A minibinder against Template-activating factor I

The starting design was an 88-residue minibinder that rested two helices and part of a sheet against a mostly helical surface of Template-activating factor I from an unclassified Phytomonas. All structures and binding effects described here were computed, not measured.

Target sequence, possibly one domain of the protein: MTTIEAPSAVAMEKLEGFSKELNNIEDEREKKAEEIRLSYRLKMEPLLEKRHQTLSTLEGFWSGVFSSPETALNTLINSTIDPKIIRTIIDFKVVSTVKENKLIRKVCLVLRGSIFAEGGTISHEIDTDMNTVSIQPIHWKEGTDRARKDSLFRFFEENSTADSIFHSDALEAFDNVFQNPFLAVEAD

Starting binder sequence: LFYRPAYFLFDDRYFYFYFRIYFDDRYFFFYLRFSPGDSERYLRQQVYRALRYVVDNARSGDTAELNRKIRRYLRYFRQFLRRYRRRR

Predicted structure:
């Protein structure tokens, strides 16, 4: 049995070059896969909107969904203040559109109000580059300064420039829950 | 077996989330070690810190590709969390 000798410096350089080329091909594949996922999200939009019209007539539906540990949002929920805000959710939707060939998604919540946050409509419209297109901000009440820094609902804070990573993570989780809320309802 | 963009390793004491990000003709390597008692919030914060480092050190103006990488690696993290939950 013949063992393979250690590669020469020339061979190592060639192998490194192939690795870069393979990474570029993998990156292009992932770019195409992402484009497909987003285009299908747009294809789903008319049906999701019609479904939302029915779901919005169901009292307590969305607050129940957000309370479930089965959702993609579970790891983003602050255990101190977020459950109390979640109980006040009247309505929830994620609306997708295209502007200048970019997918834009708007996460919308309607809240009754709690001891932590005022009632009303809050929303955050954001593109795939994490640029904010529009925002109707959450209005925090007094005494929330520490807890609200880790709240899921900081996604709706005006001038929140610090955390595009959180915005990306939360946006995908909100949209996942909006697309498939019934995992929470079916878990008995 | 192969040099993957992300892989998970679990032993008796620690759970490992290794990932590398190729961006701007550079590799960014992250090796995150977690105990079974660590909270998922802590795990998420460590992953965010790593991804933030890439954002802060990116030099190209290719914001679309950078955000695609962030979404991709957050998906890998979700896969890791599923295994973490089953084994902790």
């Amino acid at each position: 049995m013949t063992t393979i000798e250690a590669p020469s410096a020339v061979a190592m350089e060639k192998l490194e070059g192939f690795s870069k080329e393979l990474n570029n091909i993998e990156d292009e594949r992932e770019k195409k896969a992402e484009e497909i996922r987003l285009s299908y999200r747009l294809k789903m939009e008319p049906l999701l909107e019609k479904r939302h019209q029915t779901l919005s007539t169901l009292e307590g539906f969305w607050s129940g969904v957000f309370s479930s540990p089965e959702t993609a949002l579970n790891t983003l929920i602050n255990s101190t203040i977020d459950p109390k805000i979640i109980r006040t959710i009247i309505d929830f939707k994620v609306v997708s559109t295209v502007k200048e060939n970019k997918l834009i998604r708007k996460v919308c919540l309607v809240l009754r109000g709690s001891i932590f946050a005022e009632g009303g409509t809050i929303s955050h419209e954001i593109d795939t580059d994490m640029n904010t297109v529009s925002i109707q901000p959450i209005h925090w009440k007094e005494g929330t300064d520490r807890a609200r820094k880790d709240s899921l609902f900081r996604f709706f804070e005006e001038n929140s420039t610090a955390d595009s990573i959180f915005h990306s993570d939360a946006l995908e989780a909100f949209d996942n829950v909006f697309q498939n809320p019934f995992l929470a309802v079916e878990a008995d | 077996l192969f040099y993957r963009p992300a892989y998970f390793l679990f032993d008796d004491r620690y759970f490992y989330f290794y990932f590398r990000i190729y961006f701007d003709d550079r590799y960014f390597f992250f090796y995150l070690r977690f105990s079974p008692g660590d909270s998922e919030r802590y795990l998420r914060q460590q992953v965010y810190r790593a991804l933030r480092y890439v954002v802060d050190n990116a030099r190209s103006g290719d914001t679309a590709e950078l955000n695609r990488k962030i979404r991709r690696y957050l998906r890998y993290f979700r896969q890791f969390l599923r295994r973490y939950r089953r084994r902790r």

On the binder's first helix, R41 and R44 formed salt bridges with target D150, and R52 with target D163, while Y48 and L51 lay against target I165. The second helix presented K69, R71, R72 and R75 to an acidic stretch of the target comprising E26, D27, E30 and E34. The sheet met target N23.

Each trial made one or more replacements in the best binder so far, called the reference. The first was R20H, at a second-strand arginine that hydrogen-bonded to target N23. Predicted affinity was essentially unchanged, and the starting design remained the reference. Histidine also bonded to N23, suggesting that the contact needed neither the length nor the charge of arginine.

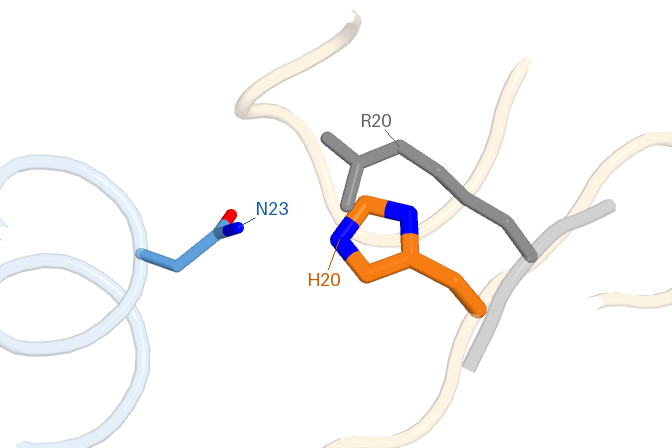
Binder R20H beside target N23, with the old side chain gray, the new one orange and the target blue. Dashes in these pictures mark polar contacts in a single prediction; the description keeps to bonds found in a majority of the models.

Trial 2 combined A64D and R71N on the second helix. A64 grazed target D129, while R71 formed a salt bridge with target E34 and a hydrogen bond to the backbone of target T128. Predicted affinity fell sharply. D64 paired with target K102 but lay near the like charge of D129, and N71 bonded to target S168 instead of the former partners. Repulsion and the lost bridge were both plausible causes.

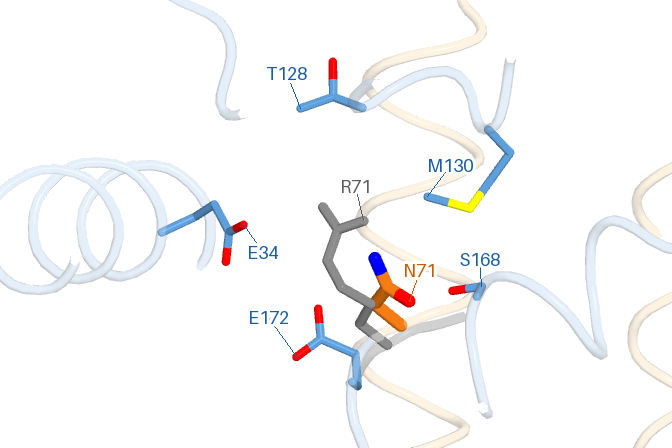
Binder R71N with target E34, T128, M130, S168 and E172.

Trial 3, R75L, replaced a second-helix arginine that paired with target E30 and E34 but also lay near target R37. The variant came out behind in the prediction. Leucine made no stable contact, and binder R72 lost its bridge to target E26. Pairing with the glutamates apparently outweighed any repulsion from R37.

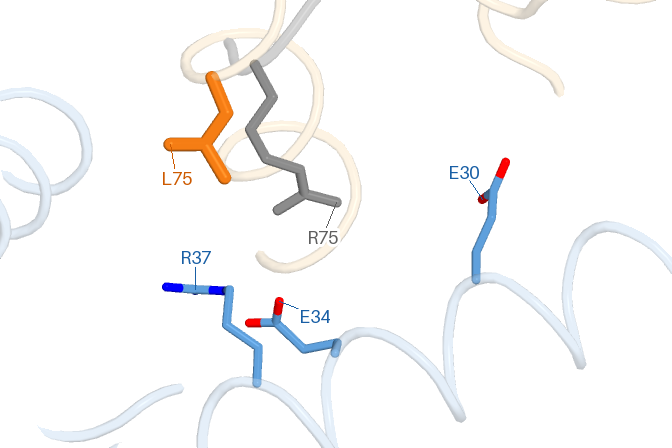
Binder R75L with target E30, E34 and R37.

In trial 4, R52K and R72Y altered both helices. R52 had paired with target D163, and R72 with target E26 and D27 while resting on E30. The predicted effect was strongly negative. The binder could not be placed reliably, so its new contacts were unknown. Tyrosine removed a charge facing the acidic stretch and lysine shortened the reach toward D163, either of which might have mattered.

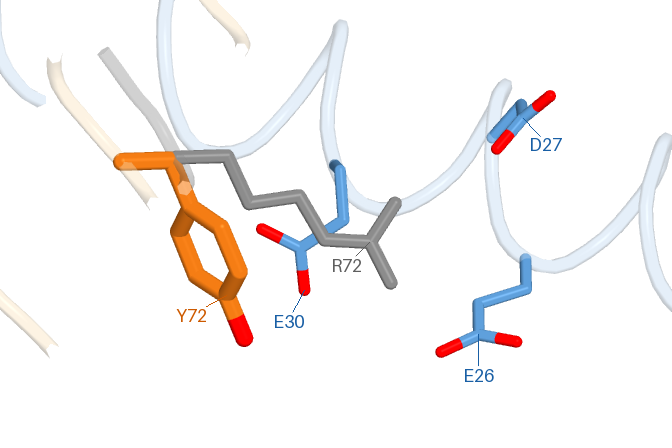
Binder R72Y, overlaid on the earlier pose, with target E26, D27 and E30.

Trial 5 joined Y22Q, at a second-strand tyrosine lying against target N23, with R71L, at the arginine that engaged target E34 and T128. Predicted affinity fell. Q22 found no lasting partner, L71 leaned on target D129 and M130, and the binder shifted. Contacts formed elsewhere, but the sheet lost its hydrogen bonds to N23 and binder R41 parted from target D150. Either replacement could have unsettled the pose.

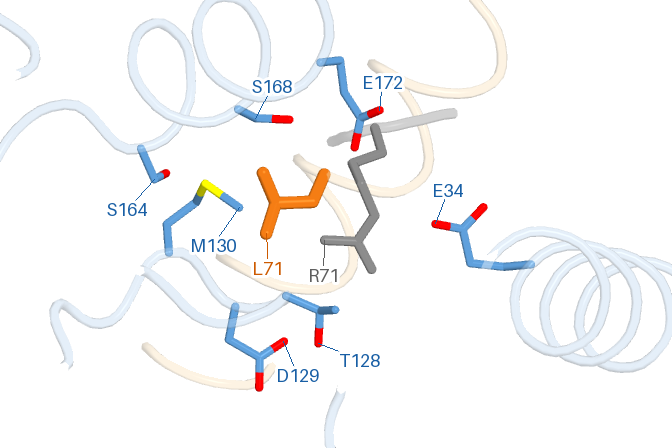
Binder R71L among target residues including E34, T128, D129 and M130.

Trial 6 paired Y27N with R72Y. Y27, on the third strand, lay against target N23 and hydrogen-bonded to it, while R72 bridged to target E26 and D27. This design came out far behind in the prediction, with no dependable placement. The resemblance to trial 4 cast suspicion on the loss of R72, although R72Y was never tested alone.

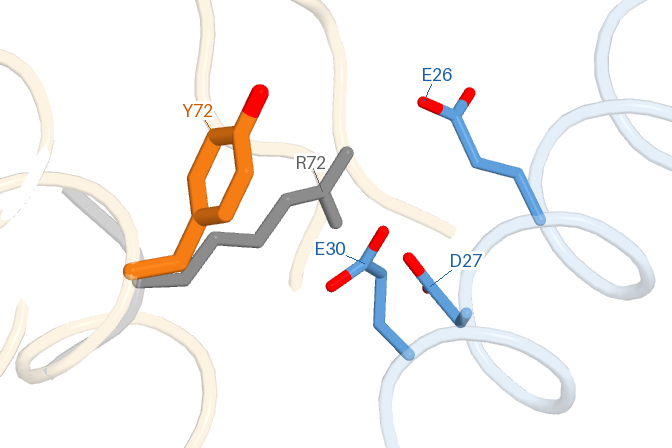
Binder R72Y superimposed on the earlier pose near target E26, D27 and E30.

In trial 7, P5R changed a loop proline that skimmed target E26, and R78M a second-helix arginine in marginal contact with target A72 and D169. Predicted affinity fell steeply, and the binding arrangement became uncertain. Such faint contacts did not explain the result, though a loss of loop rigidity or of charge near D169 may have contributed.

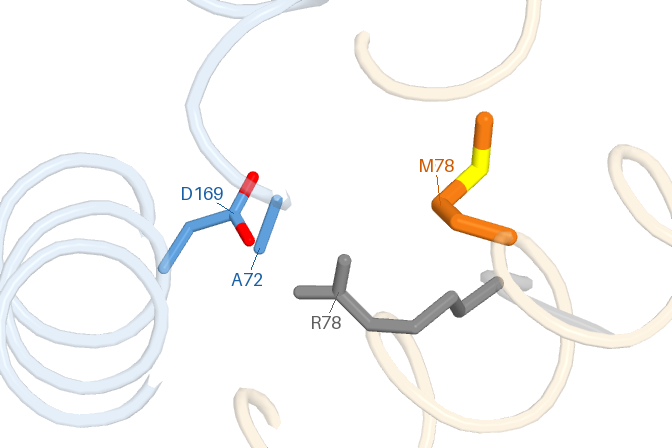
Binder R78M, overlaid on the earlier pose, with target A72 and D169.

Trial 8 introduced D25W, at a loop aspartate that brushed target K20, and R52F, at the partner of target D163. The predicted effect was large and negative, and no trustworthy pose emerged. Both replacements put an aromatic ring where a charge had complemented the target, a possible cause that could not be assigned to either one.

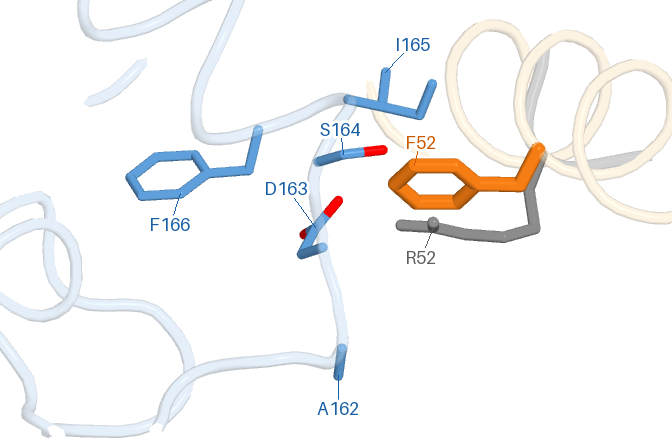
Binder R52F, set on the earlier pose, with target residues A162 through F166.

Trial 9 made the single replacement E40M, where the first helix rested on target T75. The variant finished far behind in the prediction and could not be positioned with confidence. The contact alone offered little explanation; the glutamate may have steadied its own arginine-rich helix.

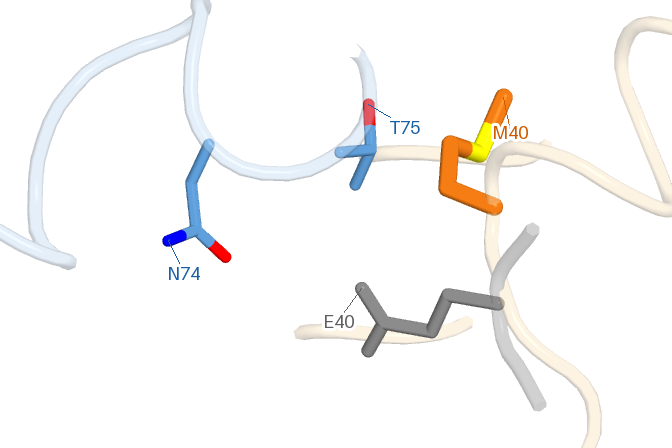
Binder E40M, overlaid on the earlier pose, with target N74 and T75.

Trial 10 combined L74K and R85K on the second helix. L74 lay against target D169, and R85 only just reached target N74 and T75. Predicted affinity fell greatly, leaving the pose unresolved. Although lysine might seem suited to a nearby aspartate, leucine may have supplied nonpolar packing that a charged group could not. R85K could equally have been responsible.

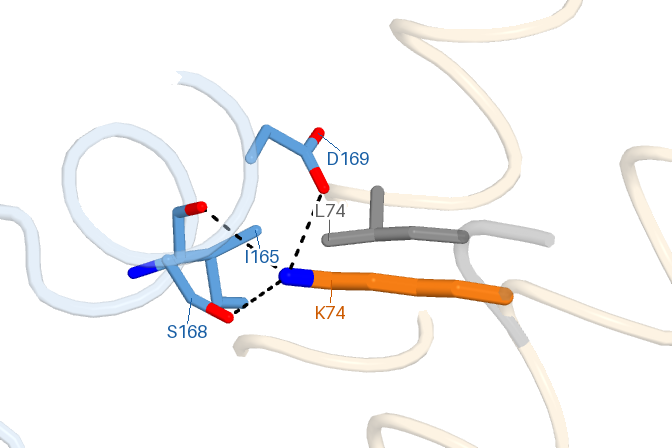
Binder L74K with target I165, S168 and D169.

Trial 11, L1M, changed the binder's N-terminal residue, which had no persistent contact with the target. Predicted affinity rose, and the variant became the reference. Methionine likewise found no steady partner, but binder R82 gained a salt bridge with target D188. Any benefit seemed indirect, since contacts at the replaced position did not account for it.

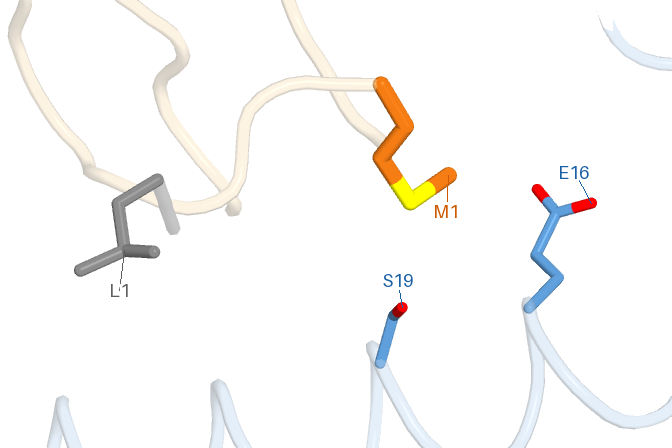
Binder L1M, with the earlier binder overlaid on the variant's pose, near target E16 and S19.

Trial 12 added R71V and L81N to the second helix of this reference. R71 engaged target E34 and T128 and here also rested on E172, while L81 lay against target T75. The predicted effect was strongly negative, with no reliable pose. Asparagine, leucine and valine at position 71 had now all accompanied losses, which suggested a need for arginine's charge and reach, although each had come with another replacement.

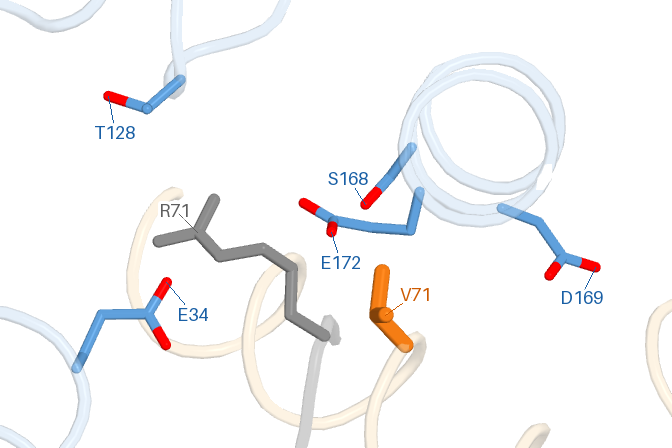
Binder R71V, set on the earlier pose, with target E34, T128, S168, D169 and E172.

Trial 13 brought together Y27F, at the tyrosine bonded to target N23, and N67H, at a second-helix asparagine touching target D129. The design came out ahead in the prediction and became the reference, retaining L1M. F27 gave up the hydrogen bond but lay against target S19 as well as N23. H67 bonded to the backbone of D129 and fitted against both D129 and target M130. Broader packing by the rings probably helped, though their contributions could not be separated.

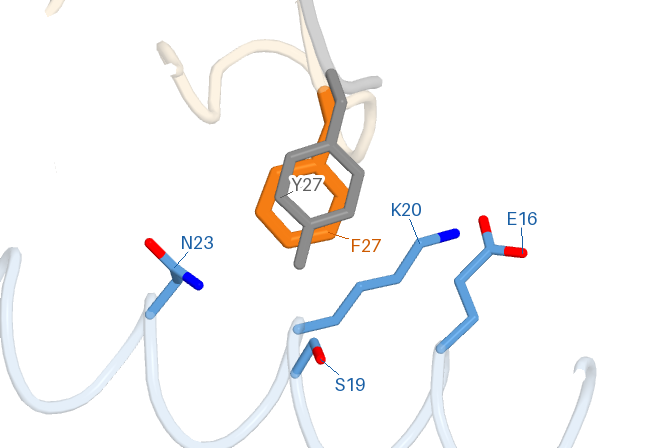
Binder Y27F with target E16, S19, K20 and N23.

In trial 14, H67R replaced the histidine that sat against target D129 and M130. Predicted affinity fell. Arginine kept the backbone hydrogen bond and added another to target N131, but lost the packing and formed no salt bridge with D129. Other contacts also rearranged. A compact ring appeared to suit this target loop better than a long, charged side chain.

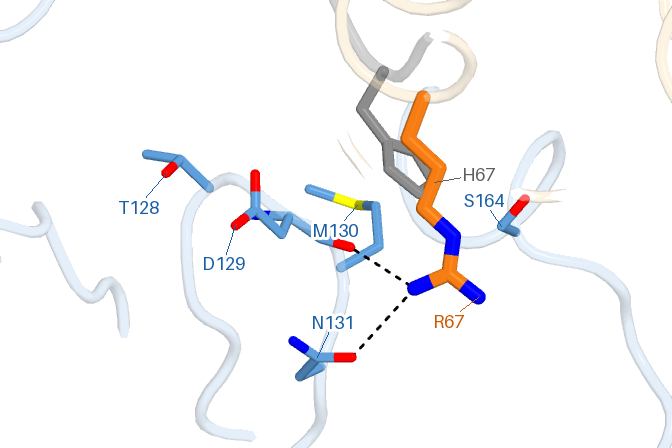
Binder H67R with target T128, D129, M130, N131 and S164.

Trial 15 tested R85Y, near the end of the second helix, where arginine lightly touched target N74 and T75. The variant came out far behind in the prediction. Tyrosine held no stable contact, and farther away binder R75 lost its bridge to target E34 and binder R72 its packing against target E26. The local contacts did not explain so large an effect.

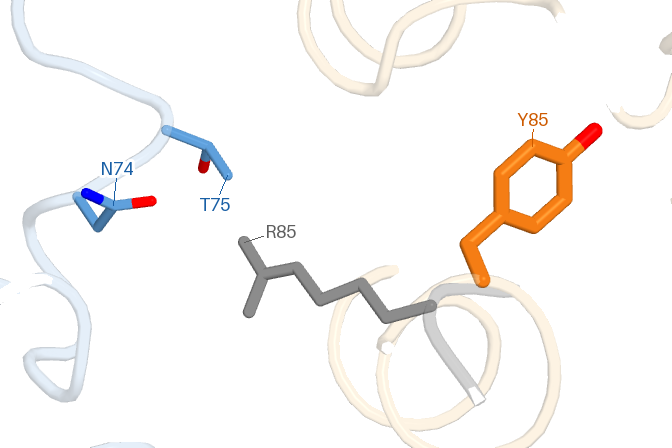
Binder R85Y with target N74 and T75.

The best design was that of trial 13, carrying L1M, Y27F and N67H. It came out far ahead of the starting design in the prediction, with a confidently modelled interface.

Final binder sequence: MFYRPAYFLFDDRYFYFYFRIYFDDRFFFFYLRFSPGDSERYLRQQVYRALRYVVDNARSGDTAELHRKIRRYLRYFRQFLRRYRRRR

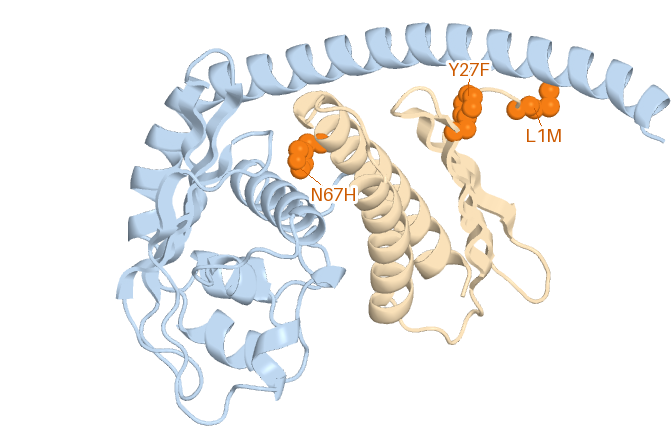
The final complex, with the target pale blue, the binder pale orange and the side chains from L1M, Y27F and N67H as orange spheres.

Overall, the predictions favored a binder that met this acidic target with long, positive side chains. Binder K69, R71, R72 and R75 faced target E26, D27, E30 and E34, with the clearest evidence for R75, which was replaced on its own. Binder R41 and R44 paired with target D150, R52 with target D163, R78 with target D169 and R86 with target D188. Amid these charges, the aromatic and aliphatic binder residues Y48, L51, I70 and L74 covered the patch around target I165, F166 and D169, although most of them went untested.

At the edges, the predictions favored rings, with phenylalanine at binder position 27 against target S19 and N23, and histidine at position 67 against target D129 and M130. They argued against trading salt-bridging arginines for neutral residues, and against assuming that a positive charge helps beside every aspartate. They also favored keeping binder M1, E40 and R85, whose effects on predicted affinity were greater than their contacts suggested.